The target is a KTSC domain-containing protein from the Terrabacteria group.

Target sequence: MILNIKEDRTMQMIDVDSSMLSSVGYDSATQTLRTVFNSGKTYDYFKVSQEVYDELIASESKGRYMRDEIIDMYSYQQVKRKSKY

Starting minibinder: MNLGLSEEEVRALPEDFRRFYLKFVRMVERLIERMREKGGVTRAEFLAAFEKMIRRMRIGRANLLPDTPESRELFERGRERAFEILRRAFLAQ

A model of the two together, with the target as the first chain:
């Protein structure tokens, strides 16, 4: 069966009220956390467990959680809107 | 503060190891700040907070550093030193 390989990494994003983040999303199949910062930049963080994502969502300060628990703790890649072409 | 390495030893670390070590230092510093803001903690609260921080740093090592004796040793030395610092600060005998 050819389950078409989707190159589109569409992820359900949730808007958040945060001094650092505009929205966040999580793909449990790939364990990827996507964050859109208020600066407009988007980063994917890899090997992020569901537990960590749930804690981020439940945190009182998502900016503090990011600084303490995510930044410099997970490998990451900036997501560019640039075409693959 | 240090977690078992001198400034010279830190400068000699590979960049990924140095980033990890400095993050570890910052995590300990932030934990100290939070406990002081609470005006003190019980032994159970201290142990729970410390173990949570260490679990996160163990994940960070696995994510960011190669799985080598050197990276494991850096983590274990940091864990031992962090516990000593925090115990002295918050579990007065």
């Amino acid at each position: 069966m050819i389950l078409n390989i989707k190159e589109d990494r569409t992820m359900q994003m949730i808007d958040v009220d945060s001094s650092m983040l505009s929205s966040v999303g999580y793909d449990s199949a790939t364990q990827t956390l996507r964050t859109v910062f208020n600066s407009g930049k988007t980063y994917d963080y890899f090997k992020v467990s569901q537990e960590v994502y749930d804690e981020l969502i439940a945190s009182e300060s998502k900016g503090r959680y990011m600084r303490d628990e995510i930044i410099d703790m997970y490998s990451y890649q900036q997501v560019k809107r640039k075409s693959k072409y | 503060m240090n977690l078992g390495l001198s400034e010279e030893e830190v400068r000699a670390l590979p960049e990924d190891f140095r980033r990890f070590y400095l993050k570890f230092v910052r995590m300990v510093e932030r934990l100290i700040e939070r406990m002081r803001e609470k005006g003190g903690v019980t032994r159970a609260e201290f142990l729970a907070a410390f173990e949570k921080m260490i679990r996160r740093m163990r994940i960070g090592r696995a994510n960011l550093l190669p799985d080598t004796p050197e990276s494991r040793e850096l983590f274990e030395r940091g864990r031992e030193r962090a516990f000593e610092i925090l115990r002295r600060a918050f579990l007065a005998q």

All structures and shifts in binding described here are computed, and none has been checked by measurement.

## Mutant 1: Arg56Met

Basically, Arg56Met pushes predicted binding upward. Arg56, on binder helix 3, forms salt bridges with the target's Glu55 and Glu69, whereas methionine lies against target Met73. The pose shifts: binder Arg19 meets target Asp72, binder Phe20 reaches Met73, and binder Lys52 pairs with Glu69. In exchange, the binder's Lys23, Arg30 and Met57 lose their respective contacts with target Asp72, Asp68 and Met73. The gain may come from this whole rearrangement as much as from the methionine. This mutant becomes the current lead.

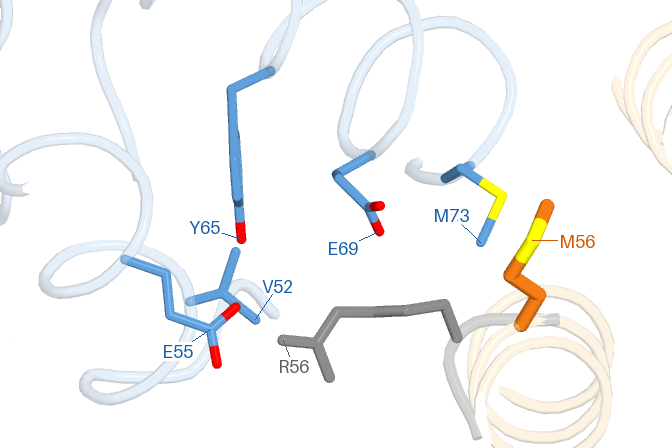
Arg56Met, with the old side chain in gray, the new one in orange, and target Val52, Glu55, Tyr65, Glu69 and Met73 in blue. Here and below, any dashes link polar atoms that lie close in one sampled model; the text goes by what most predictions agree on, which may be fewer bonds.

## Mutant 2: Gly78Leu

Gly78Leu is predicted to weaken binding severely. Gly78, on binder helix 4, has no steady contact with the target, yet with leucine there the binder cannot be placed reliably. The contacts don't explain this, though a bulky side chain might disturb the binder's own fold.

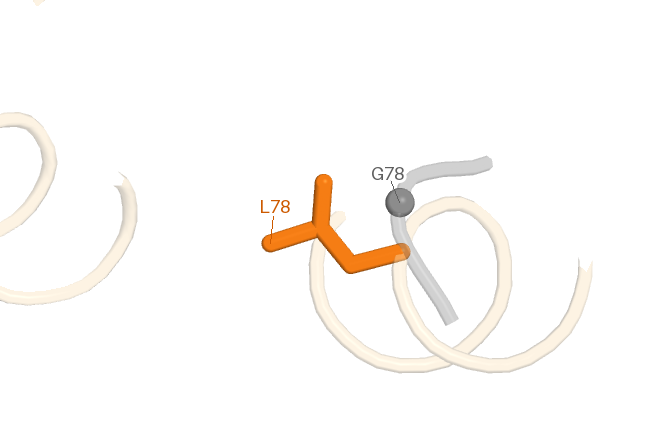
Gly78Leu laid onto the current lead's pose, with no target residue near enough to draw.

## Mutant 3: Met56Val, Ala62Asp, Asn63Leu

According to the structural model, Met56Val with Ala62Asp and Asn63Leu greatly decreases binding, leaving no trustworthy pose. All three sit on binder helix 3, where Met56 rests on target Met73, Ala62 grazes target Lys47, and Asn63 lies against target Lys47 and Tyr74. Valine shortens the reach toward Met73 and leucine removes a polar amide. Any attraction between the new aspartate and Lys47 seems not to compensate, but the effects can't be separated.

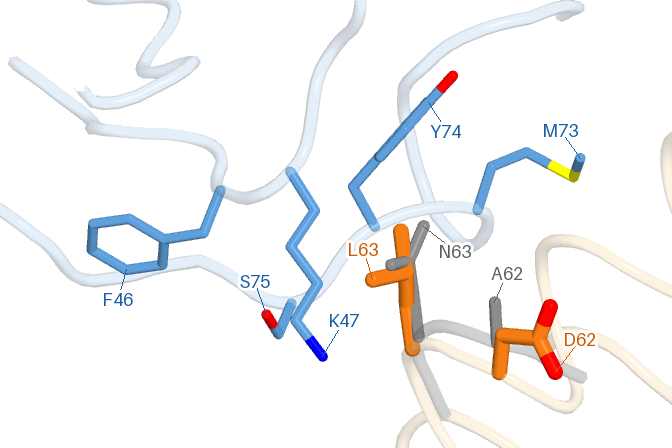
Asn63Leu and Ala62Asp laid onto the current lead's pose, near target Lys47, Met73 and Tyr74.

## Mutant 4: Lys23Arg

Lys23Arg is a large loss for predicted binding. From binder helix 2, Lys23 hydrogen-bonds to the backbone of target Arg67, Asp68 and Ile71 and leans on target Met73. Arginine keeps the charge but yields no dependable complex. Probably lysine's compact ammonium group suits this cluster of carbonyls better than a broad, flat guanidinium does.

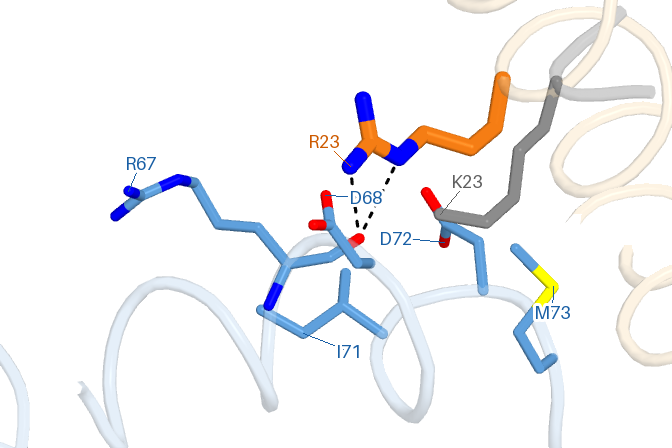
Lys23Arg with target Arg67, Asp68, Ile71, Asp72 and Met73.

## Mutant 5: Met27Lys

Met27Lys moves modelled binding upward. Met27, one turn along binder helix 2 from Lys23, has no lasting target contact, and the lysine only brushes target Asp68. So light a touch explains little, but a positive charge near the target's acidic Asp68 and Glu69 could help at a distance. The current lead now carries Arg56Met and Met27Lys.

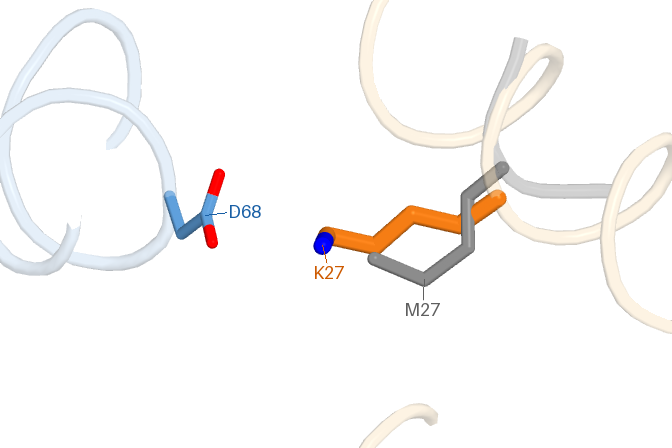
Met27Lys beside target Asp68.

## Mutant 6: Phe20Thr, Lys23Val, Leu64Phe

Together, Phe20Thr, Lys23Val and Leu64Phe sharply weaken predicted binding, and the pose becomes uncertain. In the current lead, Phe20 and Lys23 on helix 2 and Leu64 on helix 3 all touch target Met73. Lys23 also bonds to the backbone of target Arg67 and rests on Asp68, while Leu64 reaches target Ser75. Valine cannot make that hydrogen bond, and the other two changes reshape the surface around Met73, so any of them could contribute.

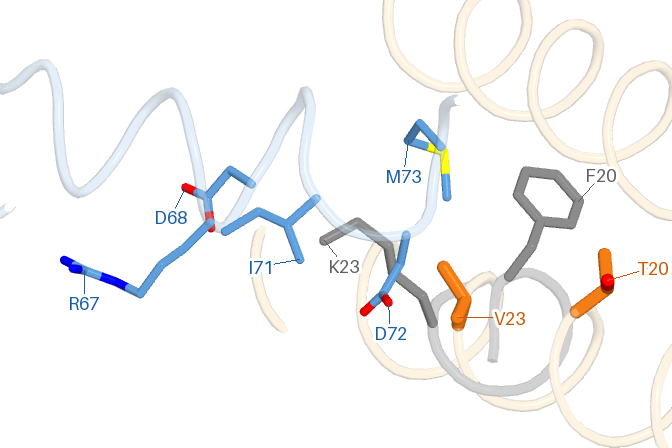
Lys23Val and Phe20Thr with target Arg67, Asp68 and Met73.

## Mutant 7: Phe20Ile, Lys27Met, Leu47Glu

In the model, Phe20Ile with Lys27Met and Leu47Glu decreases binding steeply, and no convincing complex emerges. Isoleucine replaces the ring that touches target Met73, and methionine undoes the favorable change near target Asp68. Binder Leu47, on helix 3, has no steady target contact, so glutamate there might act through the fold or the overall charge. Which matters most is unresolved.

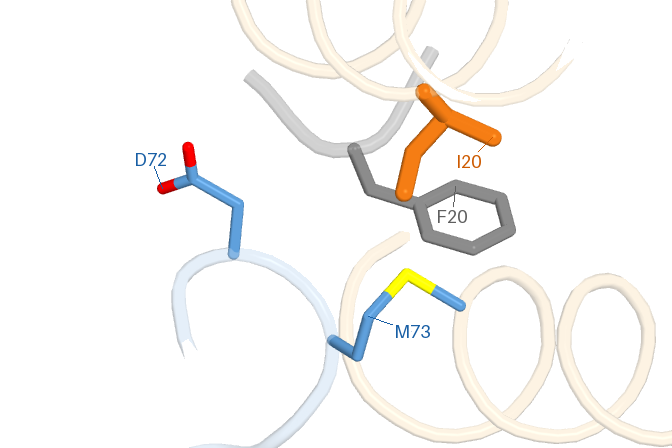
Phe20Ile with target Asp72 and Met73.

## Mutant 8: Gly60Ala

Gly60Ala is a heavy loss for computed binding. Gly60, on binder helix 3, makes no regular contact with the target. The added methyl just reaches target Met73, while binder Lys23 loses its packing against that residue. Perhaps, in this arrangement, even a methyl disturbs how Met73 sits between the helices. The current lead keeps its glycine.

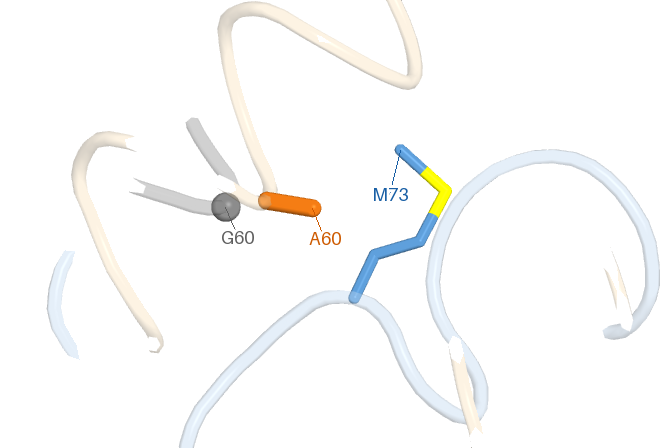
Gly60Ala beside target Met73.

## Mutant 9: Arg55Tyr, Ile59Tyr, Leu64Met

Basically, Arg55Tyr, Ile59Tyr and Leu64Met push predicted binding far downward, with no reliable placement of the binder. Along binder helix 3, Arg55 pairs with target Glu55, Ile59 covers target Met73 and Tyr74, and Leu64 meets target Met73 and Ser75. The mutant removes a complementary charge and alters two aliphatic contacts at once, so lost attraction and poorer fit are both plausible.

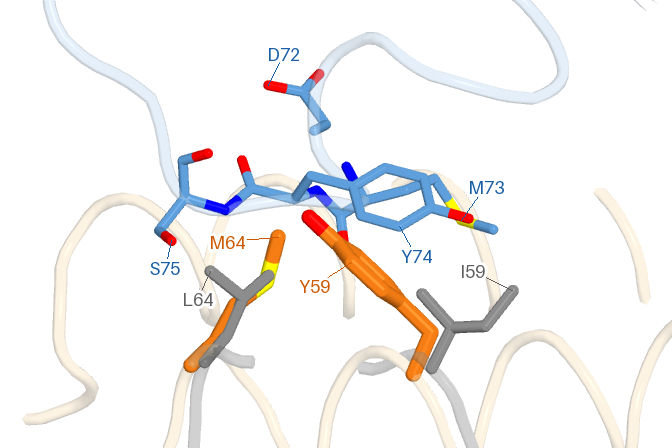
Ile59Tyr and Leu64Met laid onto the current lead's pose, near target Met73, Tyr74 and Ser75.

## Mutant 10: Phe20Val, Lys23Ile, Leu64Phe

Phe20Val, Lys23Ile and Leu64Phe are expected to weaken binding greatly, and they give no settled pose. All three replacements around target Met73 are nonpolar, so hydrophobicity alone seems insufficient here. Isoleucine cannot supply lysine's hydrogen bond to the backbone of target Arg67, although the smaller valine and larger phenylalanine may also fit badly.

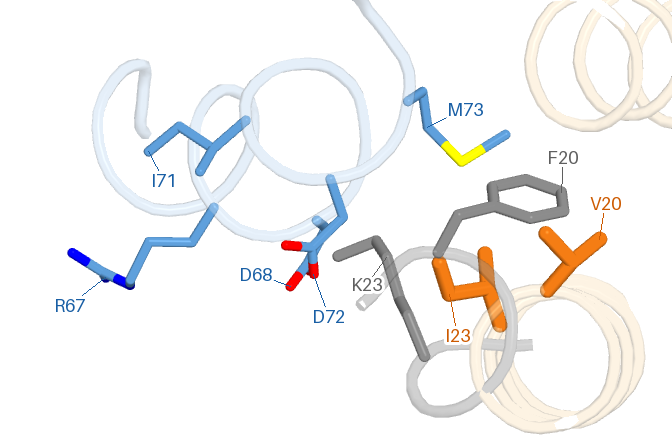
Lys23Ile and Phe20Val with target Arg67, Asp68 and Met73.

## Mutant 11: Phe17Leu

According to the structural model, Phe17Leu strongly decreases binding to the target. Phe17, on binder helix 2, makes no persistent target contact, yet the mutant has no clear docking position. The interface offers no explanation; a smaller side chain may change how helix 2 sits within the binder.

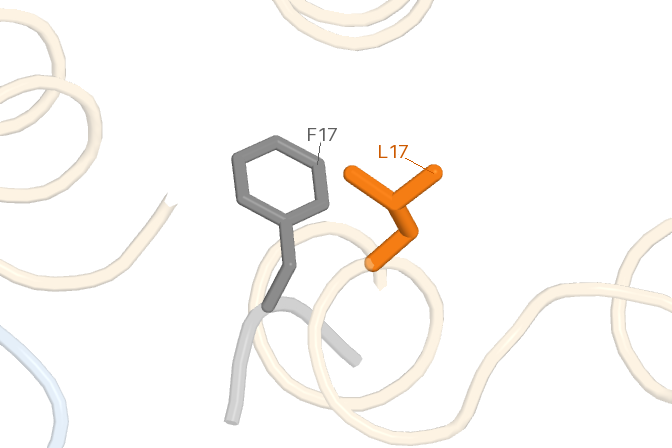
Phe17Leu laid onto the current lead's pose, with no target residue near enough to draw.

## Mutant 12: Phe20Leu, Lys23Asp, Leu64Asn

Phe20Leu with Lys23Asp and Leu64Asn is a major predicted loss, with no credible pose. Aspartate would bring negative charge toward the target's Arg67 carbonyl and Asp68 side chain, where lysine is complementary. Leucine trims the surface offered to target Met73, and asparagine makes the contact with target Met73 and Ser75 more polar. Each is a plausible cost.

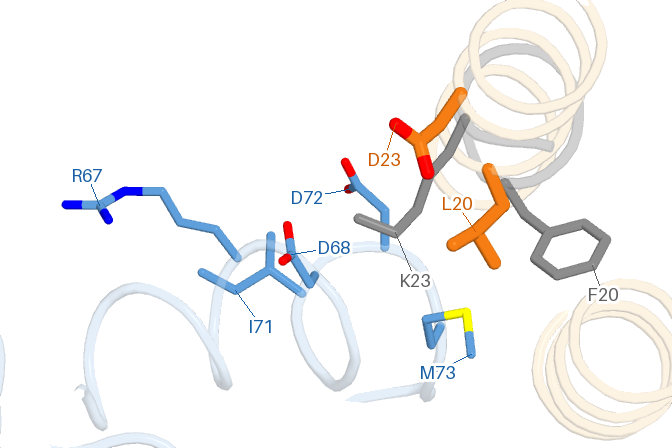
Lys23Asp and Phe20Leu laid onto the current lead's pose, near target Arg67, Asp68 and Met73.

## Mutant 13: Met56Arg, Gly60Arg, Arg61Met

Met56Arg, Gly60Arg and Arg61Met drive modelled binding far downward and leave the complex ill-defined. Of these binder helix 3 positions, only 56 steadily touches the target, at Met73. The starting design accommodates Arg56, so suspicion falls more on the other two. Arginine at 60 could crowd Met73, but no mutant tests it alone.

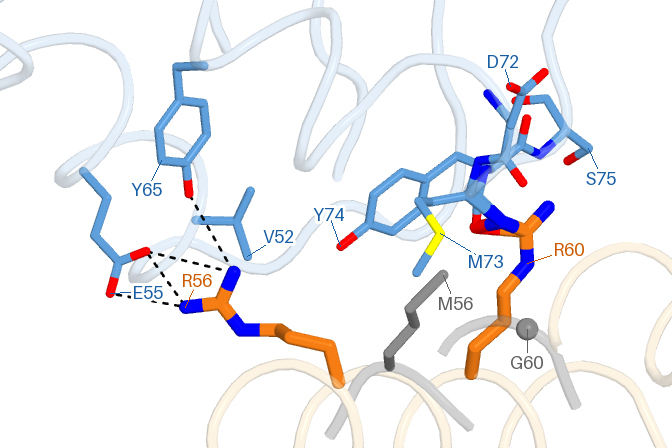
Met56Arg and Gly60Arg with target Val52, Glu55, Asp72, Met73 and Tyr74.

## Mutant 14: Asn63Ser

Asn63Ser weakens predicted binding drastically. Asn63, on binder helix 3, sits against target Lys47 and Tyr74, and in the starting design it hydrogen-bonds to the backbone of target Met73. With serine, the binder finds no dependable position. Serine is polar too, so asparagine's extra reach or its amide probably matters.

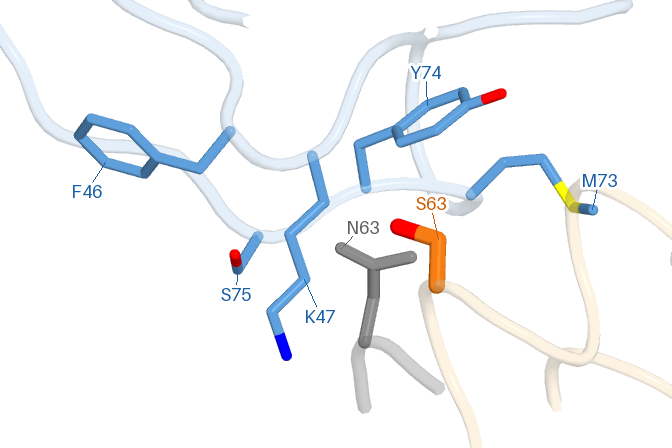
Asn63Ser with target Phe46, Lys47, Met73, Tyr74 and Ser75.

## Mutant 15: Lys23Trp

The model has Lys23Trp decreasing binding by a wide margin, with no well-defined complex. Tryptophan offers ample surface for target Met73, but it lacks the charged tip that binder Lys23 presents to the backbone of target Arg67. Its rigid ring is probably also too bulky for the site.

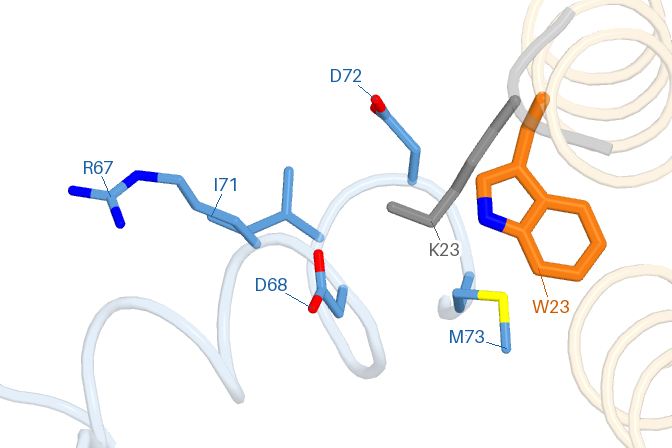
Lys23Trp laid onto the current lead's pose, near target Arg67, Asp68, Ile71 and Met73.

## Mutant 16: Lys27Ala, Ile59Glu, Leu64Gly

Lys27Ala with Ile59Glu and Leu64Gly is a large loss for computed binding, and the pose is unresolved. Alanine removes the charge near target Asp68. Glutamate puts an acid where isoleucine covers target Met73 and Tyr74, and glycine deletes the side chain meeting target Met73 and Ser75, perhaps loosening binder helix 3 too. The blame can't be apportioned.

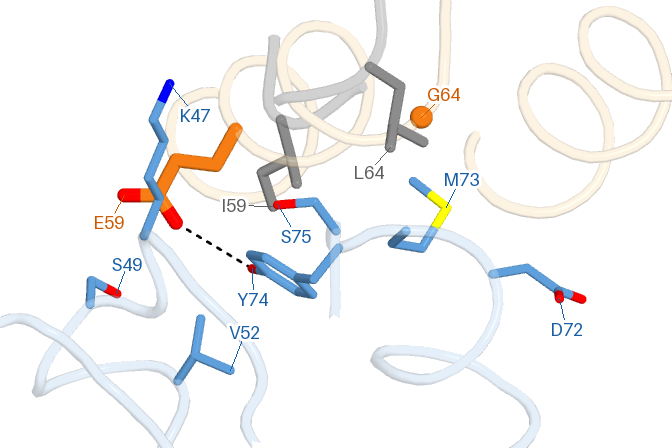
Ile59Glu and Leu64Gly with target Lys47, Met73, Tyr74 and Ser75.

## Mutant 17: Phe17Leu, Met56Arg, Gly60Ala

Basically, Phe17Leu, Met56Arg and Gly60Ala together push predicted binding upward. Binder position 56 leaves target Met73, and the restored arginine forms salt bridges with target Glu51, Glu55 and Glu69 while resting on target Val52. Binder Ala60 now packs against Met73, and Leu17 stays out of steady contact.

The pose shifts as well. Binder Lys27 pairs with target Glu69, binder Arg30 meets target Asp68, and binder Lys23 moves its packing from Asp68 to target Asp72. The binder's Arg19 and Phe20 give up their packing on Asp72 and Met73, respectively.

Phe17Leu and Gly60Ala are each strongly unfavorable alone in the Met56 background, so context matters. One reading is that Met56 and Ala60 are competing ways to cover Met73, and that the methyl fits once residue 56 turns toward the glutamates. No mutant isolates that pairing, and Leu17's role is unexplained. All three changes enter the current lead.

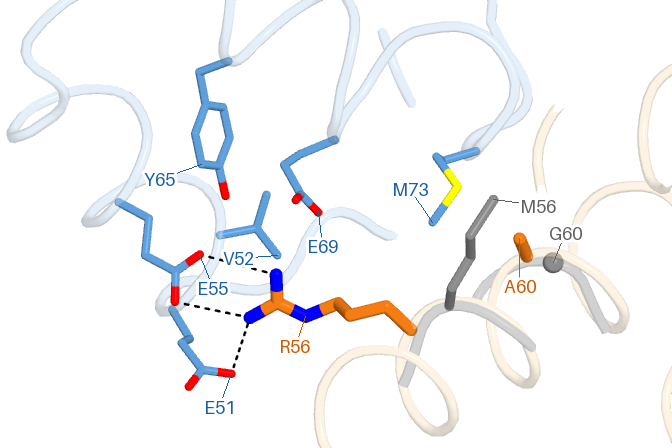
Met56Arg and Gly60Ala with target Glu51, Val52, Glu55, Glu69 and Met73.

## Mutant 18: Lys23Ala, Arg26Lys, Ala60Met

Lys23Ala, Arg26Lys and Ala60Met severely weaken modelled binding, and no reliable pose remains. Alanine cannot make binder Lys23's hydrogen bonds to the backbone of target Arg67, Asp68 and Ile71. Methionine may overfill the spot where binder Ala60 meets target Met73. Arg26, on binder helix 2, has no steady target contact and seems the least likely culprit, though it can't be excluded.

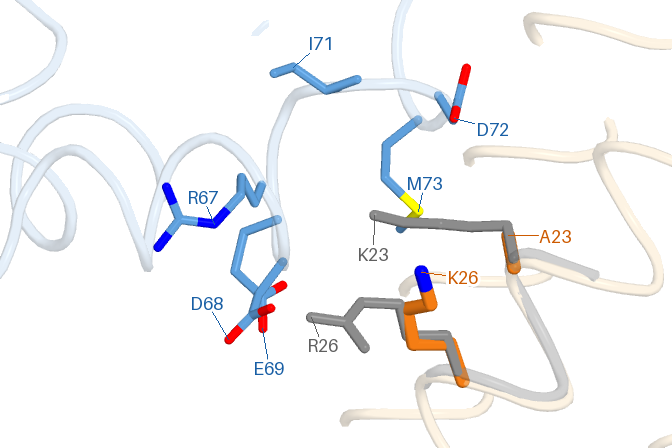
Lys23Ala and Arg26Lys laid onto the current lead's pose, near target Arg67, Asp68 and Ile71.

## Mutant 19: Lys23Arg

According to the structural model, Lys23Arg greatly decreases binding in this background too. Here the arginine keeps the backbone bonds to target Arg67, Asp68 and Ile71, still touches target Met73, and trades packing on target Asp72 for a salt bridge. Elsewhere, however, binder Arg56 loses its bridge to target Glu69, and binder Leu64 leaves target Ser75. Accommodating the larger group apparently costs the fit along helix 3, and the current lead stands.

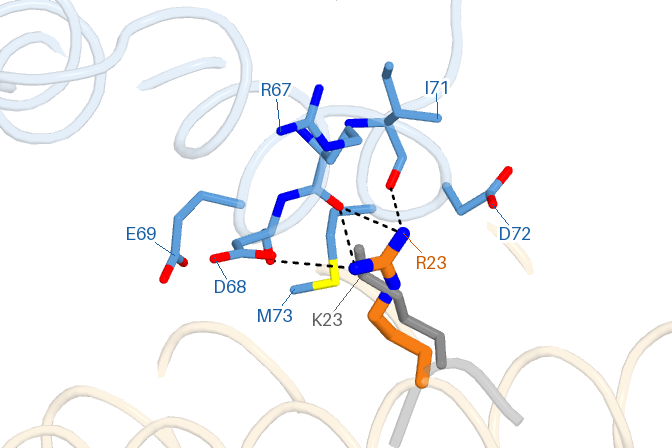
Lys23Arg with target Arg67, Asp68, Glu69, Ile71, Asp72 and Met73.

## The final design

The best design is mutant 17, which is predicted to bind far better than the start. With Arg56 restored, its net changes are Phe17Leu, Met27Lys and Gly60Ala.

Final sequence: MNLGLSEEEVRALPEDLRRFYLKFVRKVERLIERMREKGGVTRAEFLAAFEKMIRRMRIARANLLPDTPESRELFERGRERAFEILRRAFLAQ

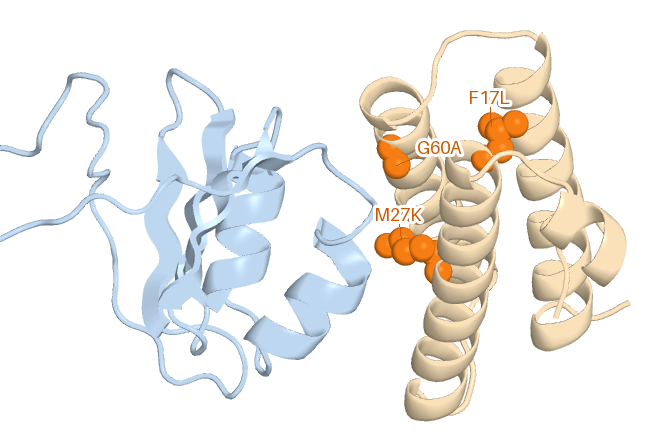
The final complex, with the target pale blue, the binder pale orange, and side chains that differ from the start as orange spheres.

## What this target wants

The predictions favor a binder that surrounds the target's loop residue Met73 with closely fitted nonpolar side chains. In the final design these are Met57, Ala60 and Leu64, with Leu64 extending along the target loop from Asp72 to Ser75. Two polar residues engage the target's backbone: binder Lys23 at Arg67, Asp68 and Ile71, and binder Asn63 at Met73. Single changes support both choices, since neither arginine nor tryptophan can stand in for the lysine, nor serine for the asparagine.

Around this center, the predictions favor positive charge facing the target's acids. On binder helix 2, Arg19, Lys27 and Arg30 pair with target Asp72, Glu69 and Asp68, respectively. On helix 3, Lys52 pairs with target Glu55, Arg55 with target Glu51, and Arg56 with both of those and Glu69.

The predictions argue against replacing binder Lys23, shortening Asn63 or putting leucine at Gly78. Bulky residues at binder position 60, new acids at the interface and replacements for Leu64 also fare badly, though only in combined changes. Binder positions 17, 56 and 60 are best judged as a set: Leu17 and Ala60 are each disfavored alongside Met56, yet favored when they come together with Arg56.